Target, the hydrogenase maturation factor HypA from Actinomycetota: MHELAIADAIVQVASRHAAGRRVVAIDVRVGHLRQVVKDSLLFSFELTAQGTALEGARLNLEAVPAAGTCRVCDAYGPLGGFPLSCARCGALNVEVLEGQELEVEAVEVETDEVEVEGQLARSGGST

Starting minibinder, 64 residues: QDVYYDFDPEYYYEDGYYILHNSIYIYYEDEDDDYIDIYVIELYWIWDKNGNKISEEEYEYYLN

Here is the predicted structure of the unmutated complex.
């Protein structure tokens, strides 16, 4: 089941951004072409997050629709279903340009205490 | 130093079939230095020219 592999990737990316802090929520964009069943991914995430700083975090999924060019009506627009079809004319002869996303958009972390000194530094590791 | 998942799905028509191909990296973390084995899952969804979903086994059979 590929949702488990996707959940594992989300946990790894979010854990890196959290840098040891407890994670409250994760926002992920998932494209139509990823063929993700939402409830399966949520369940897989819950399992994969157990015993990590992500345990109990909310996984917020944004579905990104497929879009592209219809080679019959020559328009850019939404593509739906599978096989992908032009929403305008129903043709199957399309070129996909959007809907391939698998992105961790945001990681919300919990800070139990804050000892913030100095200024916000860019990542980049100037030392 | 993690390896990222950055493979885009491919969607194409070939020999009377619509094919969606995903490759997913999975890292197995060893307890040393976070070095992990990489293994790839190849996933295919296949539809015939009429839009009927078919199995990988059926598709592979017709490829010979």
């Amino acid at each position: 089941m590929h949702e488990l592999a996707i959940a594992d990737a989300i946990v790894q990316v979010a854990s890196r951004h959290a840098a040891g802090r407890r994670v409250v929520a994760i926002d992920v964009r998932v494209g139509h072409l990823r063929q993700v069943v939402k409830d399966s991914l949520l369940f897989s995430f819950e399992l994969t997050a157990q015993g990590t700083a992500l345990e109990g975090a909310r996984l917020n999924l944004e579905a990104v629709p497929a879009a592209g060019t219809c080679r019959v009506c020559d328009a850019y627009g939404p593509l739906g279903g599978f096989p992908l079809s032009c929403a305008r004319c129903g043709a199957l002869n399309v070129e996909v340009l959007e809907g391939q996303e698998l992105e961790v958009e945001a990681v919300e972390v919990e800070t139990d205490e804050v000892e913030v000194e100095g200024q916000l530094a860019r990542s980049g590791g100037s030392t | 130093q993690d390896v990222y998942y950055d493979f885009d799905p491919e969607y194409y028509y070939e020999d009377g079939y619509y094919i969606l191909h995903n490759s997913i990296y999975i890292y197995y973390e060893d307890e040393d230095d976070d070095y992990i084995d990489i293994y790839v899952i190849e996933l295919y969804w296949i539809w015939d020219k009429n839009g009927n979903k078919i199995s990988e086994e059926e598709y592979e059979y017709y490829l010979n």

The site combines helical residues of the target, including H2, A5, A9, L33 and R34, with loop residues such as Q35, F82, P83 and L84. The binder meets it with three strands: the first carries Y5, F7, P9 and Y11, the second Y18, L20, N22 and I24, and the third L43, W45 and W47. All structures and binding effects described here are computed, not measured. Each mutant is built on the working design, the best one so far, and compared with it.

## Mutant 1: I24V

The replacement I24V is computed to be unfavorable. On the binder's second strand, I24 packs against target H2 and A5, whereas valine, one carbon smaller, only grazes A5. The lost packing may contribute to the cost, and isoleucine stays.

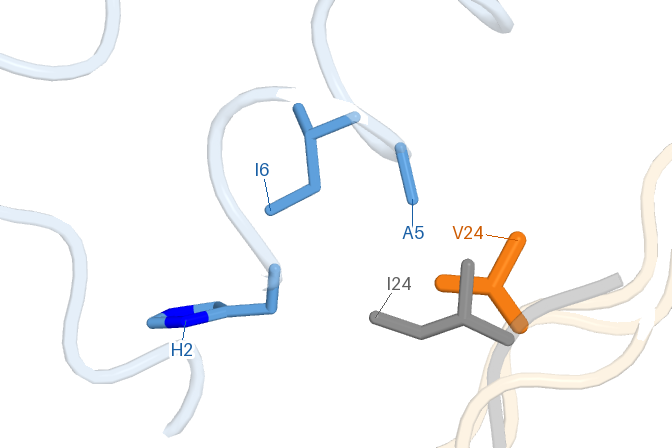
I24V beside target H2, A5 and I6, with the old side chain in gray, the new one in orange and target residues in blue. Throughout, dashed lines are the polar contacts of just the one model drawn; the text goes by what most predictions agree on, which may be fewer bonds.

## Mutant 2: K49R

K49R makes no appreciable difference to predicted binding. Lysine and arginine both just brush target L92 from this binder loop, so one long, positive side chain replaces another at the fringe of the interface. The working design keeps K49.

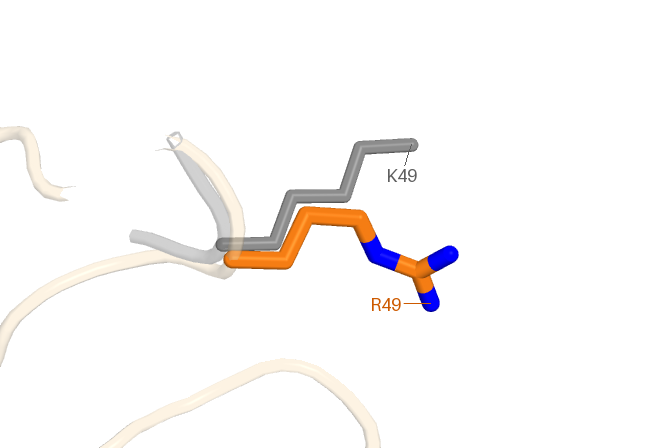
K49R, with no target residue close enough to be drawn.

## Mutant 3: Y18I

Y18I is computed to be neutral. Isoleucine takes over the tyrosine's packing against target P83 and L92 from the second strand, although binder Y11 loses its contact with target F82. This nonpolar patch seems to accept an aliphatic side chain as readily as a ring. With nothing gained, Y18 remains.

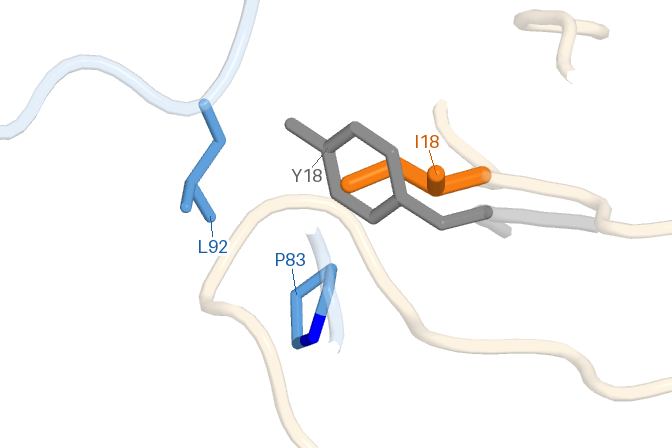
Y18I with target P83 and L92.

## Mutant 4: W47V

For W47V, the computed effect is strongly unfavorable. The third-strand tryptophan lies against target F82 and P83, and with valine the binder can no longer be placed reliably on the target. A broad indole suits the rings of phenylalanine and proline, and valine is probably too small to cover them. W47 is retained.

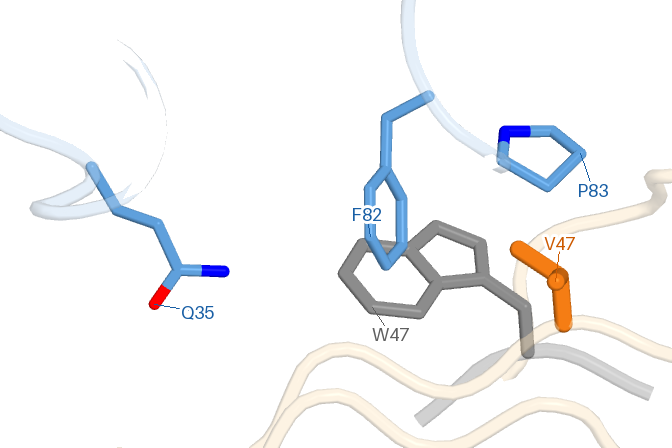
W47V with target Q35, F82 and P83.

## Mutant 5: L43P

L43P is computed to be unfavorable. Proline still packs on target H2, as leucine does. Nearby, binder I41 picks up contact with target A5 while binder I24 loses it. Proline lacks a backbone NH and fits poorly in most strands, so a distortion of the third strand is a plausible cause. Leucine stays.

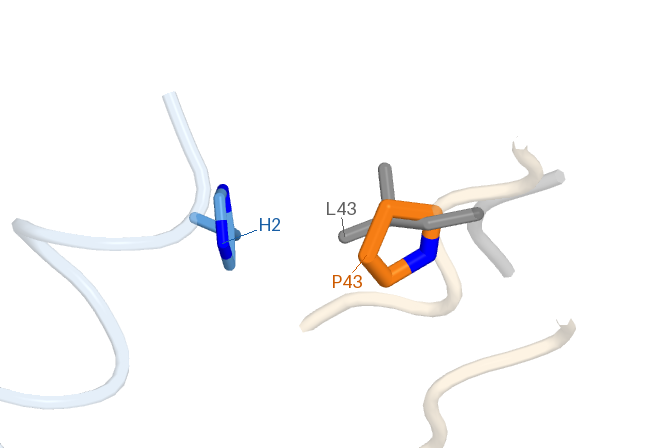
L43P with target H2.

## Mutant 6: D2E

Predicted binding is about the same with D2E. The first-strand aspartate forms a salt bridge with target R16, which the longer glutamate hardly touches, and binder I24 also comes away from target A5. The salt bridge appears to contribute little, as is common for exposed charge pairs. The replacement is not adopted.

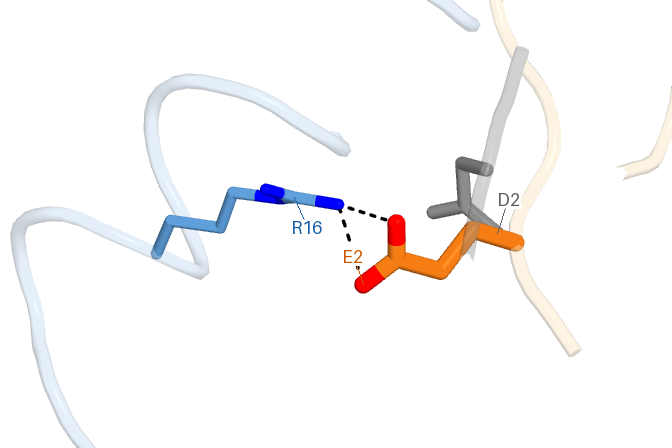
D2E with target R16, the old binder laid onto the new pose.

## Mutant 7: Y11F

Y11F is computed to be highly unfavorable. From the first strand, Y11 packs among target F82, L84 and V96 and hydrogen bonds to the backbone of L84. The phenylalanine mutant has no trustworthy modelled pose. Since only the hydroxyl is removed, its hydrogen bond likely anchors the ring in this otherwise greasy patch. The working design keeps tyrosine.

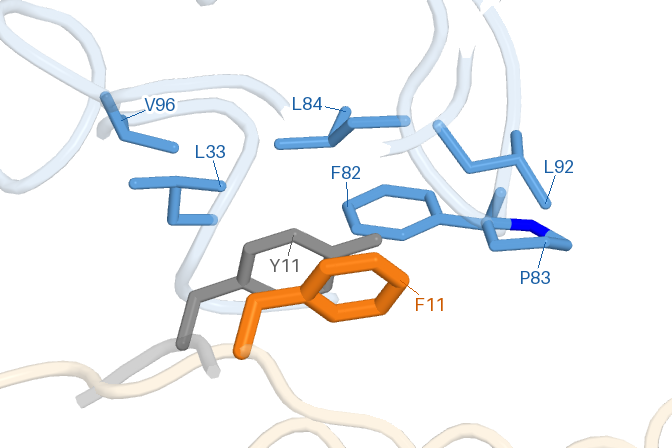
Y11F among target L33, F82, P83, L84, L92 and V96.

## Mutant 8: K53L

The replacement K53L is computed to be favorable. Neither lysine nor leucine makes lasting contact with the target from this binder loop, so the interface contacts do not explain the gain. An effect on the binder's own fold is possible. L53 enters the working design.

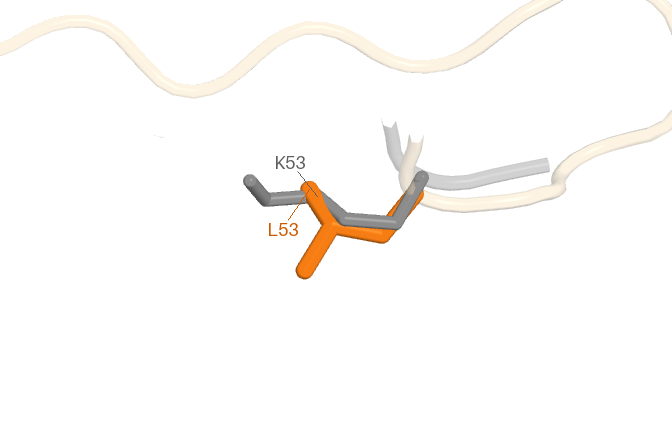
K53L, with no target residue near enough to show.

## Mutant 9: P9V

With P9V, the computed effect is strongly favorable. Valine keeps the proline's packing against target L33, R34 and Q100, though a backbone hydrogen bond to Q100 disappears. Further along the first strand, binder Y5 gains a hydrogen bond to target D8, and binder F7 now packs on target I6 and A9.

Valine is well suited to strands and restores the backbone NH that proline lacks. It may let the whole strand settle closer to the target helix, which would account for the neighbors' new contacts. The working design now carries V9 and L53.

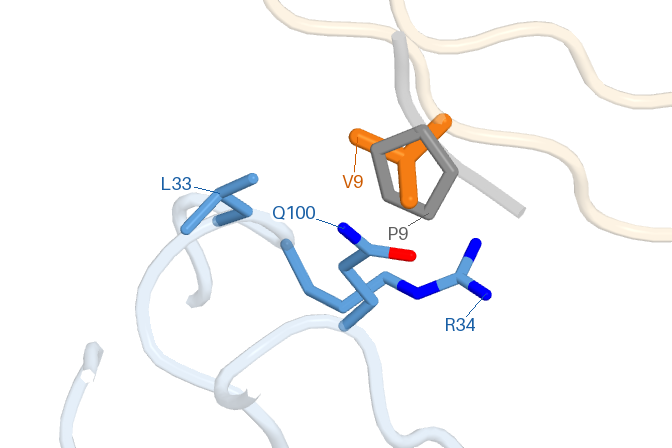
P9V with target L33, R34 and Q100.

## Mutant 10: L20K

L20K is computed to be very unfavorable. On the second strand, lysine preserves the leucine's packing against target L33, Q35 and F82, and adds hydrogen bonds to Q35 and the L33 backbone. Binder Y11 gains contact with target P83, but binder N22 loses its bond to the target L33 backbone and binder I24 leaves target A5.

The likely problem is a charge buried among largely nonpolar neighbors: new hydrogen bonds need not repay the cost of stripping water from lysine. L20 stays.

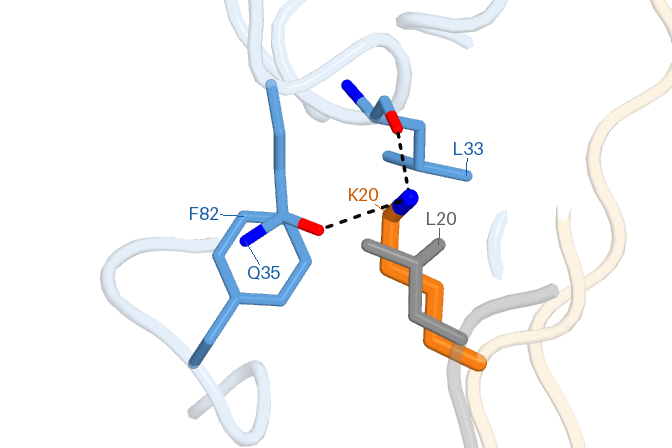
L20K with target L33, Q35 and F82.

## Mutant 11: D8E

D8E in the binder's first strand comes out neutral in the computation. Aspartate skims target R34, while glutamate rests against target G124. Binder N22 also switches its hydrogen bond from the backbone of target L33 to that of R34. These exchanges bring no clear benefit, and aspartate is kept.

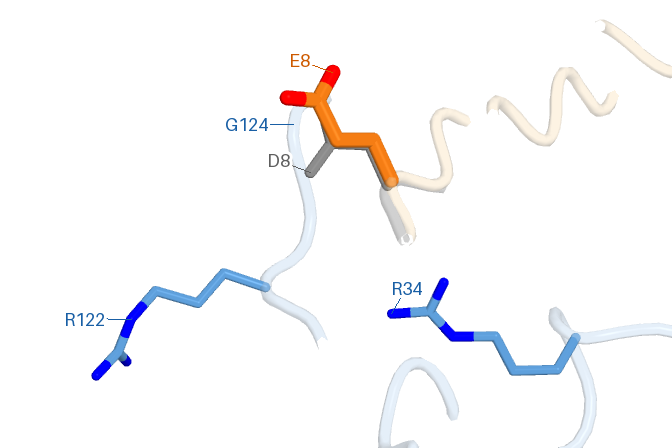
Binder D8E with target R34, R122 and G124.

## Mutant 12: D33Y

Little changes in predicted binding with D33Y. This binder loop position has no persistent target contact as either residue, so the added ring finds nothing there to pack on. Binder N22 gains a hydrogen bond to the backbone of target R34, without evident benefit. D33 remains.

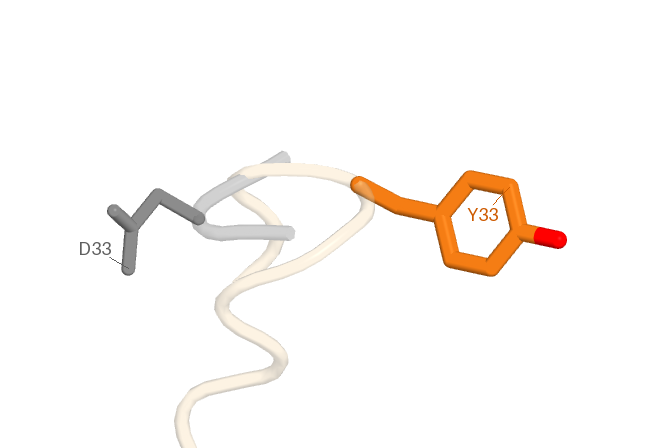
D33Y, the old binder laid onto the new pose, with no target residue close enough to be drawn.

## Mutant 13: D2Y

D2Y is computed to have essentially no effect. In the present working design, binder D2 no longer holds a steady contact with the target, and tyrosine makes none either. Together with D2E, this suggests that the early salt bridge to target R16 is dispensable. The working design is unchanged.

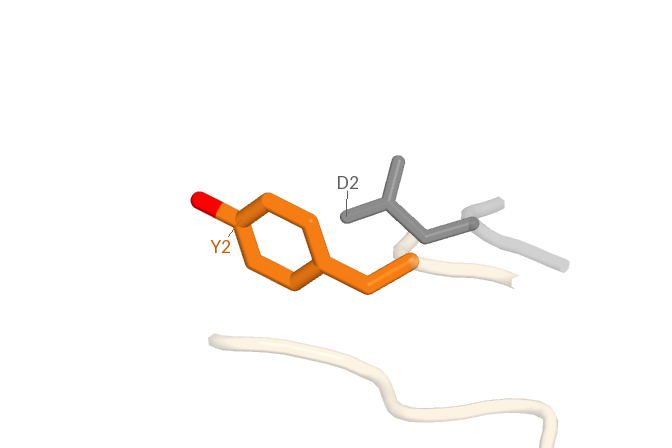
D2Y, with no target residue within drawing range.

## Mutant 14: Y44W

The computed result for Y44W is neutral. Side chains alternate between the faces of a strand, and position 44, between binder L43 and W45, presumably points away from the target: neither ring engages it. Binder N22 again gains a bond to the target R34 backbone. Tyrosine is kept.

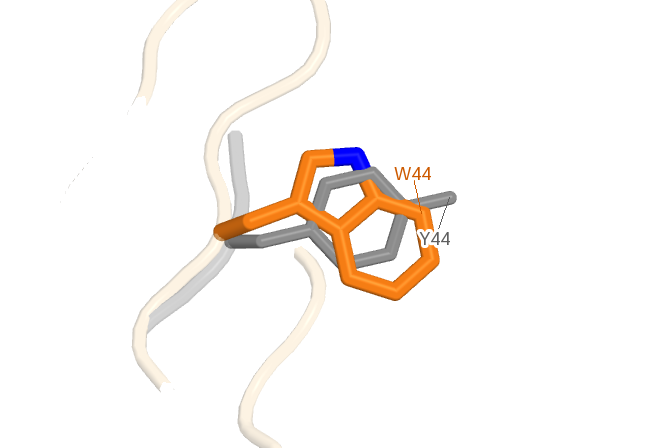
Y44W, with no target residue close enough to appear.

## Mutant 15: K49R

Tried on the working design that carries V9 and L53, K49R again leaves predicted binding about level. Both side chains still make only glancing contact with target L92, so this binder loop position seems as peripheral as before. Lysine stays.

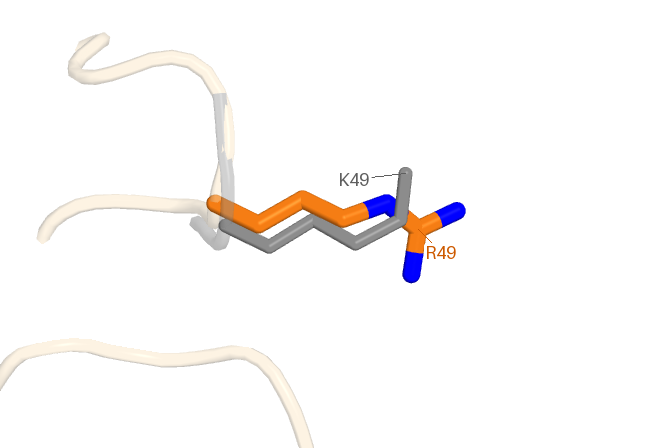
K49R, with no target residue near enough to be drawn.

## Mutant 16: I24N

I24N is computed to be roughly neutral. Asparagine gives up the packing on target H2 and A5, and only brushes H2. Elsewhere, binder V3 gains a backbone hydrogen bond to target Q12, and binder E58 bonds to the backbone of target M1. Binder N22 shifts from the target L33 backbone to that of R34, and binder Y5 loses its bond to target D8.

The new bonds may offset the lost packing, a compensation not seen with I24V, although that mutant was built on an earlier working design. I24 is retained.

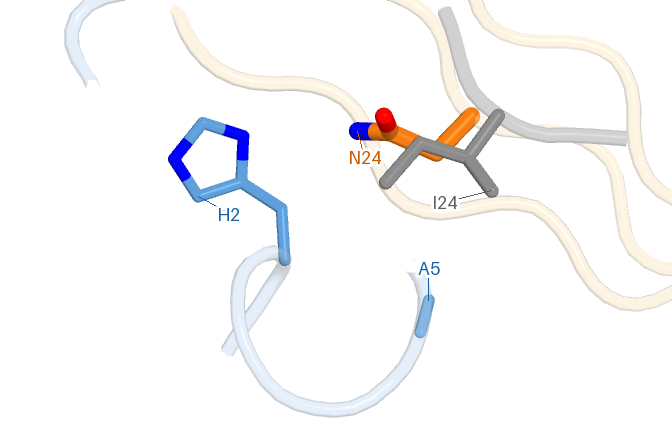
I24N with target H2 and A5.

## The resulting design

The best design overall carries P9V and K53L. It is computed to be far more favorable than the start, and its interface is predicted with confidence.

Final sequence: QDVYYDFDVEYYYEDGYYILHNSIYIYYEDEDDDYIDIYVIELYWIWDKNGNLISEEEYEYYLN

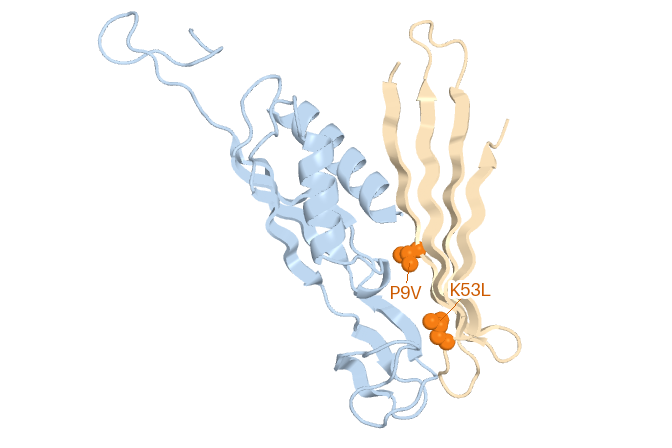
The whole final complex, with the target in pale blue, the binder in pale orange and the side chains that differ from the start as orange spheres.

## What this target wants

The predictions favor a largely nonpolar binder face with a few well-placed hydrogen bonds. Around the target's F82 to L84 loop, they favor a large aromatic at binder position 47, tyrosine with its hydroxyl at 11, and leucine at 20. Binder position 18 accepts tyrosine or isoleucine against target P83 and L92.

On the first strand, valine is preferred to proline at 9, with binder Y5 and F7 lying against the target's first helix. Binder I24 and L43 cover target H2, while binder N22 and W45 meet the target L33 backbone and Q35. Leucine is favored at binder position 53 for reasons the contacts do not reveal, and the replacements tried at binder positions 2, 8, 33, 44 and 49 matter little.

The predictions argue against proline at binder positions 9 and 43, a buried charge at 20, removing the hydroxyl at 11, and shrinking 47 or 24 to valine.